Reshaping a nanobody's interface with a bacterial thioesterase

The target is a bacterial thioesterase, or possibly one domain of it: MDALGHVNNCVFLEYLECARVGYFEATGWDSRDTTPTRQGPILVSQTFNYRRQLHYPAEVEVGVTCAEIRQRSFVLSYAVFKKESEELFGDGSTVLVWLDFAANKAVEIPPNVRAHLAQGQNGDGHQRKEGGWLT

The starting binder is a 114-residue nanobody: DVQLQESGGGLVQAGGSLRLSCAASGSINDMIVMGWWRQAPGKEREFVARIFLNRSRHLADSVKGRFTISIDSAENTLALQMNRLKPEDTAVYYCFAYKGDSYWGQGTQVTVSS

The predicted pose of the binder on its target:
Amino acid sequence: MDALGHVNNCVFLEYLECARVGYFEATGWDSRDTTPTRQGPILVSQTFNYRRQLHYPAEVEVGVTCAEIRQRSFVLSYAVFKKESEELFGDGSTVLVWLDFAANKAVEIPPNVRAHLAQGQNGDGHQRKEGGWLT
Amino acid sequence: DVQLQESGGGLVQAGGSLRLSCAASGSINDMIVMGWWRQAPGKEREFVARIFLNRSRHLADSVKGRFTISIDSAENTLALQMNRLKPEDTAVYYCFAYKGDSYWGQGTQVTVSS
Repeated sequence: MDALGHVNNCVFLEYLECARVGYFEATGWDSRDTTPTRQGPILVSQTFNYRRQLHYPAEVEVGVTCAEIRQRSFVLSYAVFKKESEELFGDGSTVLVWLDFAANKAVEIPPNVRAHLAQGQNGDGHQRKEGGWLT
Repeated sequence: DVQLQESGGGLVQAGGSLRLSCAASGSINDMIVMGWWRQAPGKEREFVARIFLNRSRHLADSVKGRFTISIDSAENTLALQMNRLKPEDTAVYYCFAYKGDSYWGQGTQVTVSS
């Protein structure tokens, strides 16, 4: 919170991180557990458009979708709404690269990960706890 | 550009059920969020329910336990199942979607008689 009682722009990036963790869990993939494969997604680019100021205390709901799946990377899109409102506080995107941690190189997204990302786009799976908002 | 078309409204007795549907011109799997708002005569439009692509759902307190929101990917529709309807649920119900911009349907009338 800044000196004017507004949520600073770094907090919005934390909202996006929380939402994408919830998104991955809903598709059956925990992006923070790299132990089995020694590979995982790495955030390489992030953009966010601030459309309205958010004042503390704040309740928001964050929507996430996989906007694009490439050979070695994917793009997630986000929208941050006021809770129970069509009021949009901001929107943005993240580019994540699939990295082999040992080689420190971008590698092709594994087929099982690609399938999980595609399931998140379709949204019909009922396999994971729901996430994606802050209260 | 997304067009939304609601259907399923009508007259129903208190305690009854109604199922609203919202057809989208584009794939609903491309929407970040979809939902339902309603507007009763003389009142401001109010939130009813929404569903995000990660399938997280939020329903207004006034409808929790009575309404269910869902997506039918095969029919490319958003649904609102409304059970144990009350006269206070009488309103025009609007479908909402967000995909880079906000889109609203034309609305469907729901009337609950006592």

The site is a patch of β-strands, including target residues 61–65 and 77–82, and the loop from Lys83 to Leu88. Small residues such as Gly63 and Ala79 lie near the aromatic Phe81, while Glu61, Glu84 and Glu86 supply negative charge. The binder meets this surface with all three CDR loops and part of its framework. Numbering runs sequentially along each chain, without an antibody scheme.

Every statement about binding comes from prediction, and the structures too are computed rather than measured. Each candidate carries substitutions in the binder and is compared with the current lead, initially the starting design.

The first candidate, N54E in CDR2, weakens the modelled interaction. Asn54 only grazes target Ala26, and the glutamate variant cannot be placed with confidence. Added negative charge may suit this acidic site poorly, but the contacts do not establish a cause.

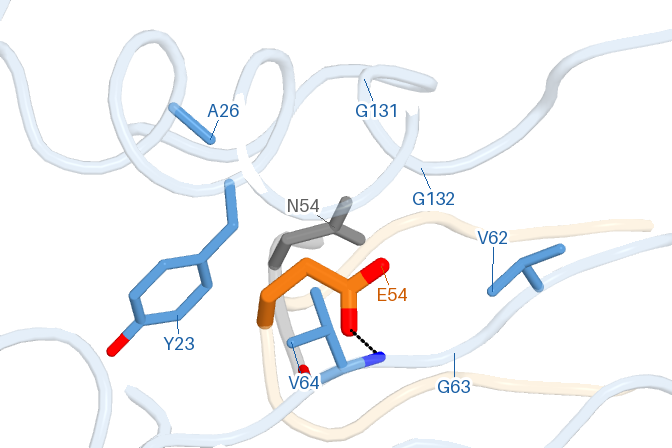
N54E near target Tyr23, Ala26 and Val62 to Val64, with the old side chain gray, the new one orange and target residues blue. Throughout, dashed lines are the polar contacts of just the one model drawn; the text follows the consensus of the predictions, so the two can differ.

With F52L, also in CDR2, the modelled interaction becomes much weaker. Phe52 lies against target Glu61, Val62 and Gly63, whereas leucine yields no reliable pose. Glycine leaves a strand's backbone exposed, and a flat ring probably covers it better than a branched chain.

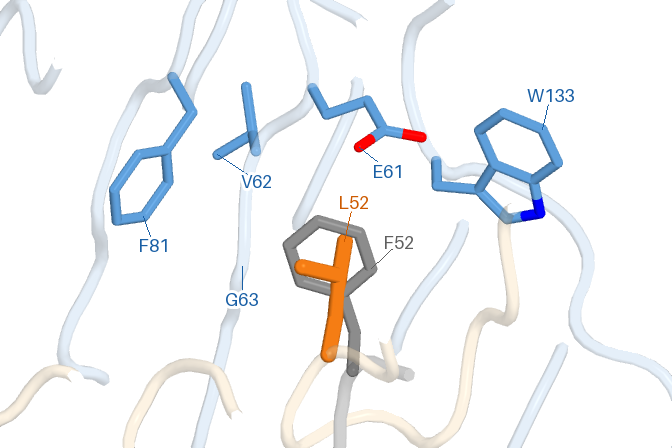
F52L with target Glu61, Val62, Gly63 and Phe81.

F96I in CDR3 weakens the modelled interaction sharply. Phe96 rests against target Glu86, and with isoleucine the binder's placement is uncertain. Both residues are hydrophobic, so the ring's shape may matter, either for this contact or for supporting the loop.

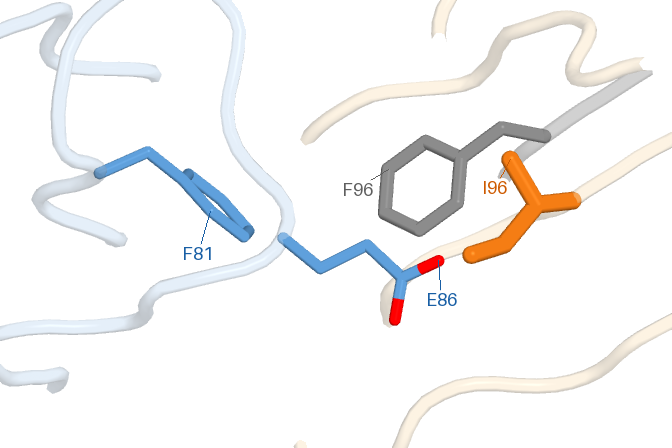
F96I with target Phe81 and Glu86.

V33A in CDR1 makes the modelled interaction stronger. Alanine keeps valine's contact with target Phe81, and the binder shifts so that its Phe52 also reaches that ring. Binder His58 loses hydrogen bonds to target Glu61 and Glu84 and its contact with Lys83. The smaller side chain apparently permits a fit around Phe81 that outweighs these losses, and this candidate becomes the current lead.

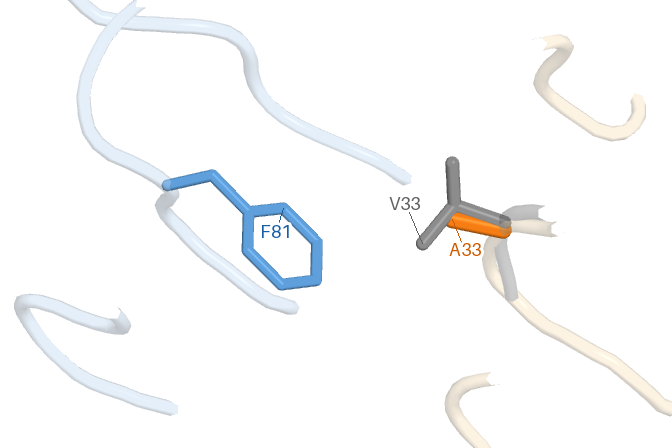
V33A beside target Phe81.

For I32W+R55N, the modelled interaction gets weaker. In CDR1, Trp32 keeps isoleucine's contacts with target Ser77, Tyr78 and Ala79 but loses Gly63 and Thr65. In CDR2, Arg55 had hydrogen-bonded to the backbone of target Gly123 and touched Gly125, while Asn55 merely brushes His126. New contacts from binder Asn54 to target Tyr23 and Val64 do not compensate. Either substitution could be responsible, and neither is kept.

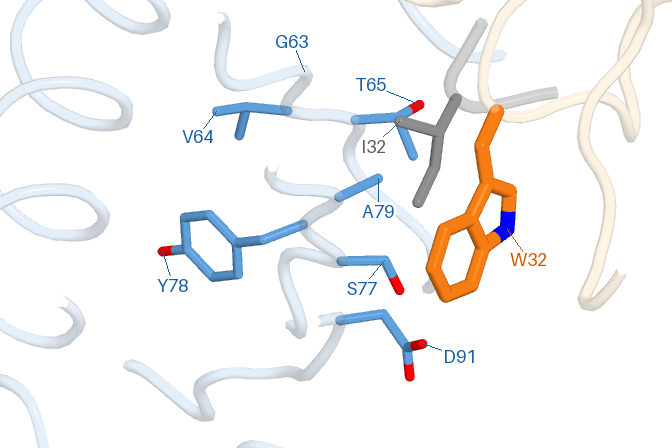
I32W with target Gly63 to Thr65 and Ser77 to Ala79.

F52Y leaves the modelled interaction essentially unchanged. Tyrosine preserves the packing against target Glu61, Val62, Gly63 and Phe81 and adds a hydrogen bond to Glu61. The ring seems to do the work, with the new bond perhaps only repaying the cost of removing water. The current lead keeps Phe52.

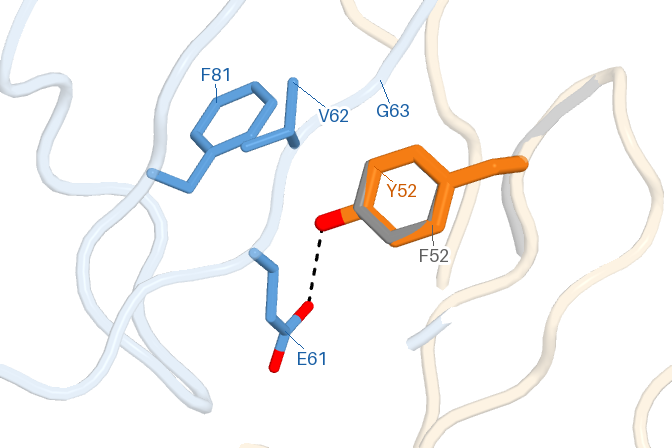
F52Y with target Glu61 to Gly63 and Phe81.

After L53G in CDR2, the modelled interaction is stronger. Leucine's packing on target Thr65 gives way to only faint contacts, but neighboring binder Asn54 now rests on target Tyr23 and forms a backbone-to-backbone hydrogen bond with Val64. Removing the bulky side chain plausibly lets the loop approach the strand. Gly53 joins Ala33 in the current lead.

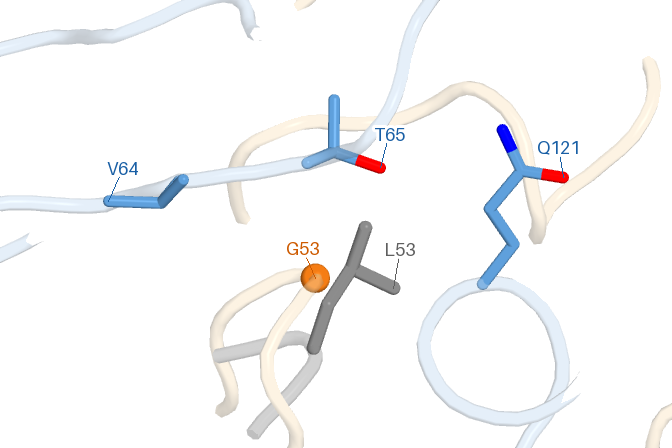
L53G with target Val64, Thr65 and Gln121.

S27D+G53A makes little difference to the modelled interaction. Position 27 in CDR1 has no lasting target contact with either residue. Ala53 packs on target Thr65 as the pose shifts, while binder Asn54 loses its Tyr23 contact and Val64 bond. One set of contacts seems to replace the other, and the current lead stands.

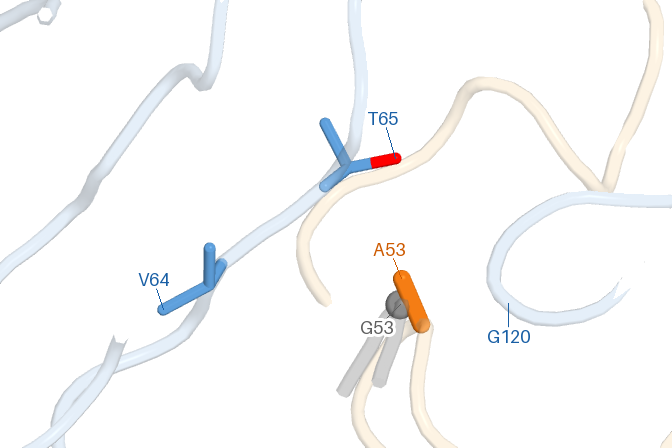
G53A with target Val64, Thr65 and Gly120.

A33L weakens the modelled interaction. Leucine still touches target Phe81, but binder Arg50 and Phe52 no longer do, and renewed contacts from binder His58 to target Lys83 and Glu84 fail to make up for it. This roughly reverses the effect of V33A, suggesting that bulk here holds the neighbors away from Phe81. Ala33 stays.

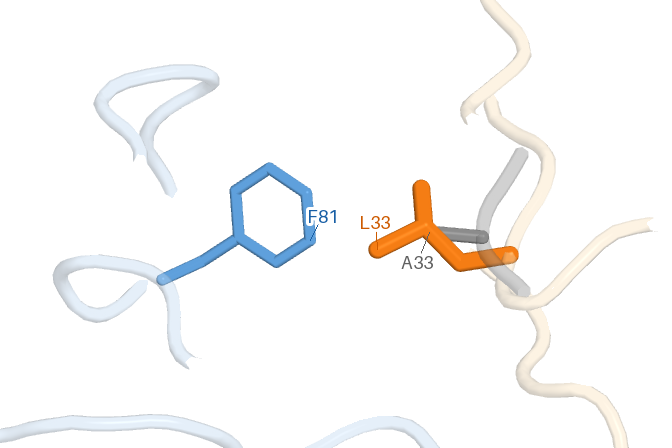
A33L beside target Phe81.

The modelled interaction holds about level with N29R+N54T. In CDR1, Asn29 had packed on target Gln121, whereas Arg29 only skims Thr65 and Ala118 to Gly120 in a shifted pose. Thr54 loses asparagine's contacts with target Tyr23 and Val64. The contacts do not explain why these losses cost so little, and the pair is not adopted.

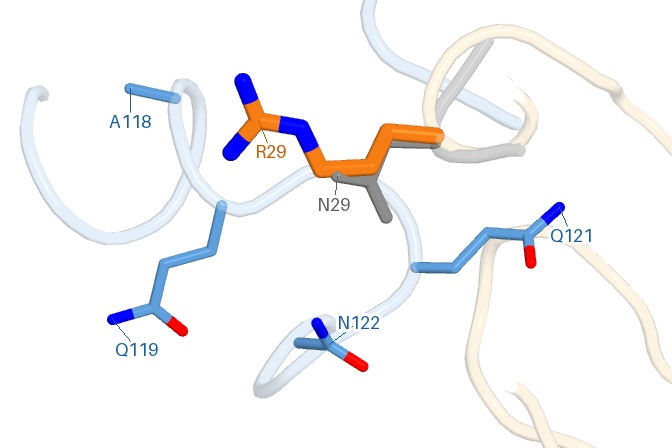
N29R with target Ala118, Gln119, Gln121 and Asn122.

I32H brings no clear change in the modelled interaction. Histidine covers the same target residues as isoleucine, adds Thr65 and hydrogen-bonds to Ser77. The binder shifts, gaining a bond from its His58 to target Glu84 and losing the one from its Asn54 to Val64. A polar ring is thus tolerated here, but Ile32 remains in the current lead.

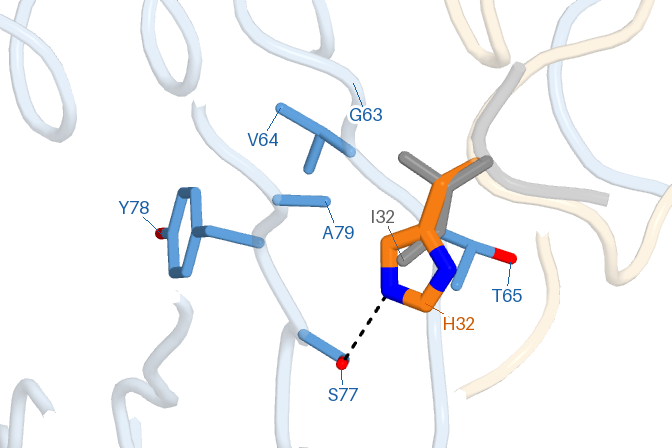
I32H with target Gly63 to Thr65 and Ser77 to Ala79.

With S27H+L59D, the modelled interaction stays much the same. His27 forms a hydrogen bond to target Asp124, where serine had no steady partner, and Asp59 in CDR2 grazes target Glu84 as leucine did. The pose moves and binder His58 bonds to Glu84. These peripheral bonds may be too exposed to water to add much, and neither substitution is retained.

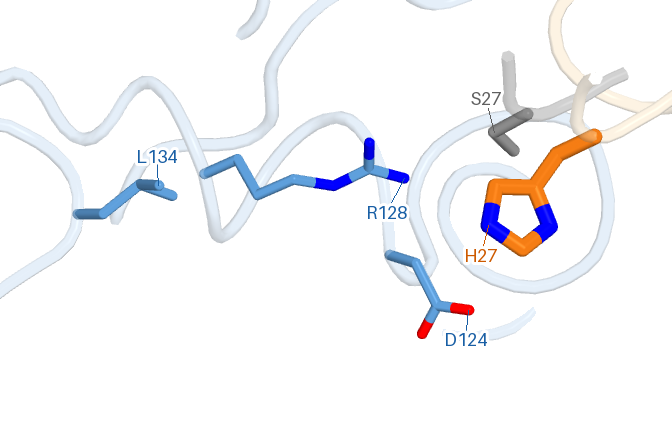
S27H with target Asp124, Arg128 and Leu134.

D30Y+I32V, both in CDR1, strengthens the modelled interaction. Asp30 had only brushed target Thr65, while Tyr30 packs on Ala67. Val32 keeps isoleucine's contacts with target Gly63 and Ser77 to Ala79, and binder Gly53 gains a backbone-to-backbone hydrogen bond with Val64. Broader packing and a closer approach could both contribute, though the two substitutions are not tested separately. Both enter the current lead.

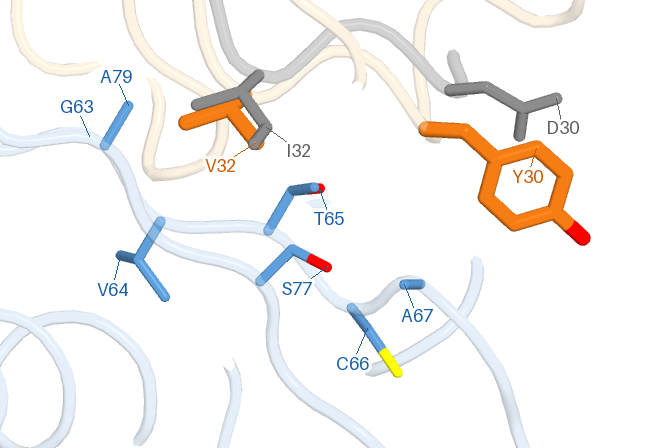
D30Y+I32V with target Gly63 to Ala67, Ser77 and Ala79.

F52N leaves the modelled interaction far weaker. Asparagine touches only target Gly63, giving up Glu61, Val62 and Phe81, and a new hydrogen bond from binder Tyr98 to target Asp91 does not rescue it. Together with the leucine and tyrosine variants, this points to a need for an aromatic ring, so Phe52 stays.

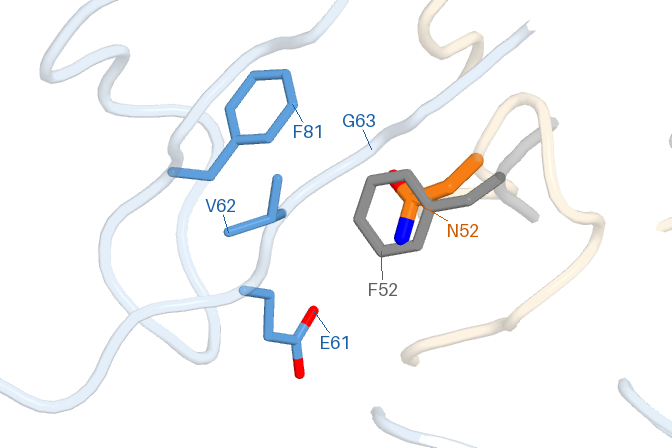
F52N with target Glu61 to Gly63 and Phe81.

Under Y98E in CDR3, the modelled interaction weakens greatly. Tyrosine spans target Ala79, Phe81 and Leu88, while glutamate reaches only the last two. Binder Arg45 gains a salt bridge to target Glu86, but binder His58 loses the bond to Glu61 that it makes in the current lead. A carboxylate is probably costly on this hydrophobic patch, and Tyr98 is kept.

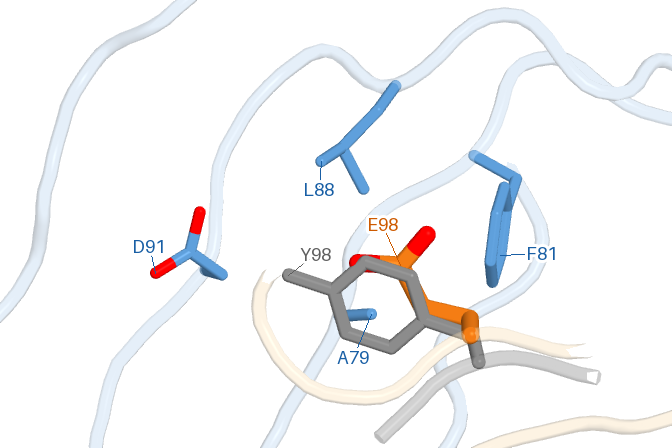
Y98E with target Ala79, Phe81, Leu88 and Asp91.

V32D makes the modelled interaction much weaker. Aspartate trades valine's packing across two target strands for a hydrogen bond to Ser77. The pose shifts, and binder Asn29, Tyr30 and Gly53 lose their holds on target Thr65, Ala67 and Val64, respectively. Histidine made a bond to Ser77 without penalty, so the likely problems are the charge and the lost packing.

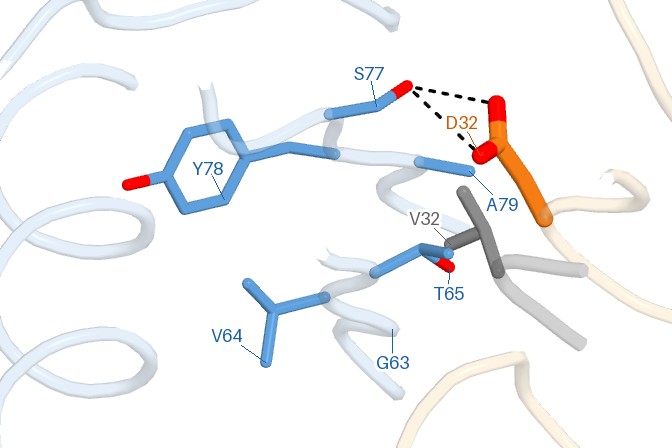
V32D with target Gly63 to Thr65 and Ser77 to Ala79.

The best design overall is therefore D30Y+I32V+V33A+L53G, whose modelled interaction is far stronger than that of the starting binder and whose interface is confidently predicted.

Its sequence is: DVQLQESGGGLVQAGGSLRLSCAASGSINYMVAMGWWRQAPGKEREFVARIFGNRSRHLADSVKGRFTISIDSAENTLALQMNRLKPEDTAVYYCFAYKGDSYWGQGTQVTVSS

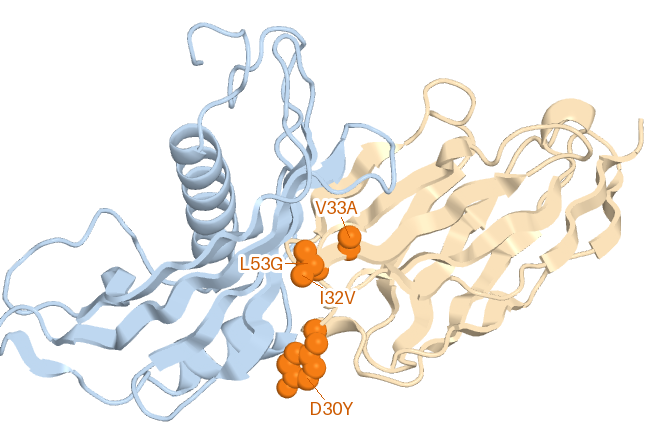
The final complex, with the target pale blue, the binder pale orange and the side chains that differ from the start as orange spheres.

Against this target, the predictions favor aromatic binder residues with small neighbors. Position 52 takes phenylalanine or tyrosine over target Glu61 to Gly63 and Phe81, Phe96 rests on target Glu86, and Tyr98 covers the patch around Phe81. Alanine is preferred at 33, and glycine, or perhaps alanine, at 53. Position 32 suits an uncharged residue of moderate size, with valine doing best when paired with Tyr30.

In the final model, binder Gly53 and Asn54 make backbone bonds to target Val64, and binder Arg50 forms a salt bridge with Glu61. Framework residues Trp37, Phe47 and Trp104 meet target Glu84 to Glu86, although neither they nor Arg50 are tested by substitution. The predictions argue against removing the rings at 52, 96 or 98, placing leucine at 33 or 53, and introducing acidic residues at 32, 54 or 98. Extra side-chain hydrogen bonds bring little predicted benefit, and close packing on the target's strands appears to matter more.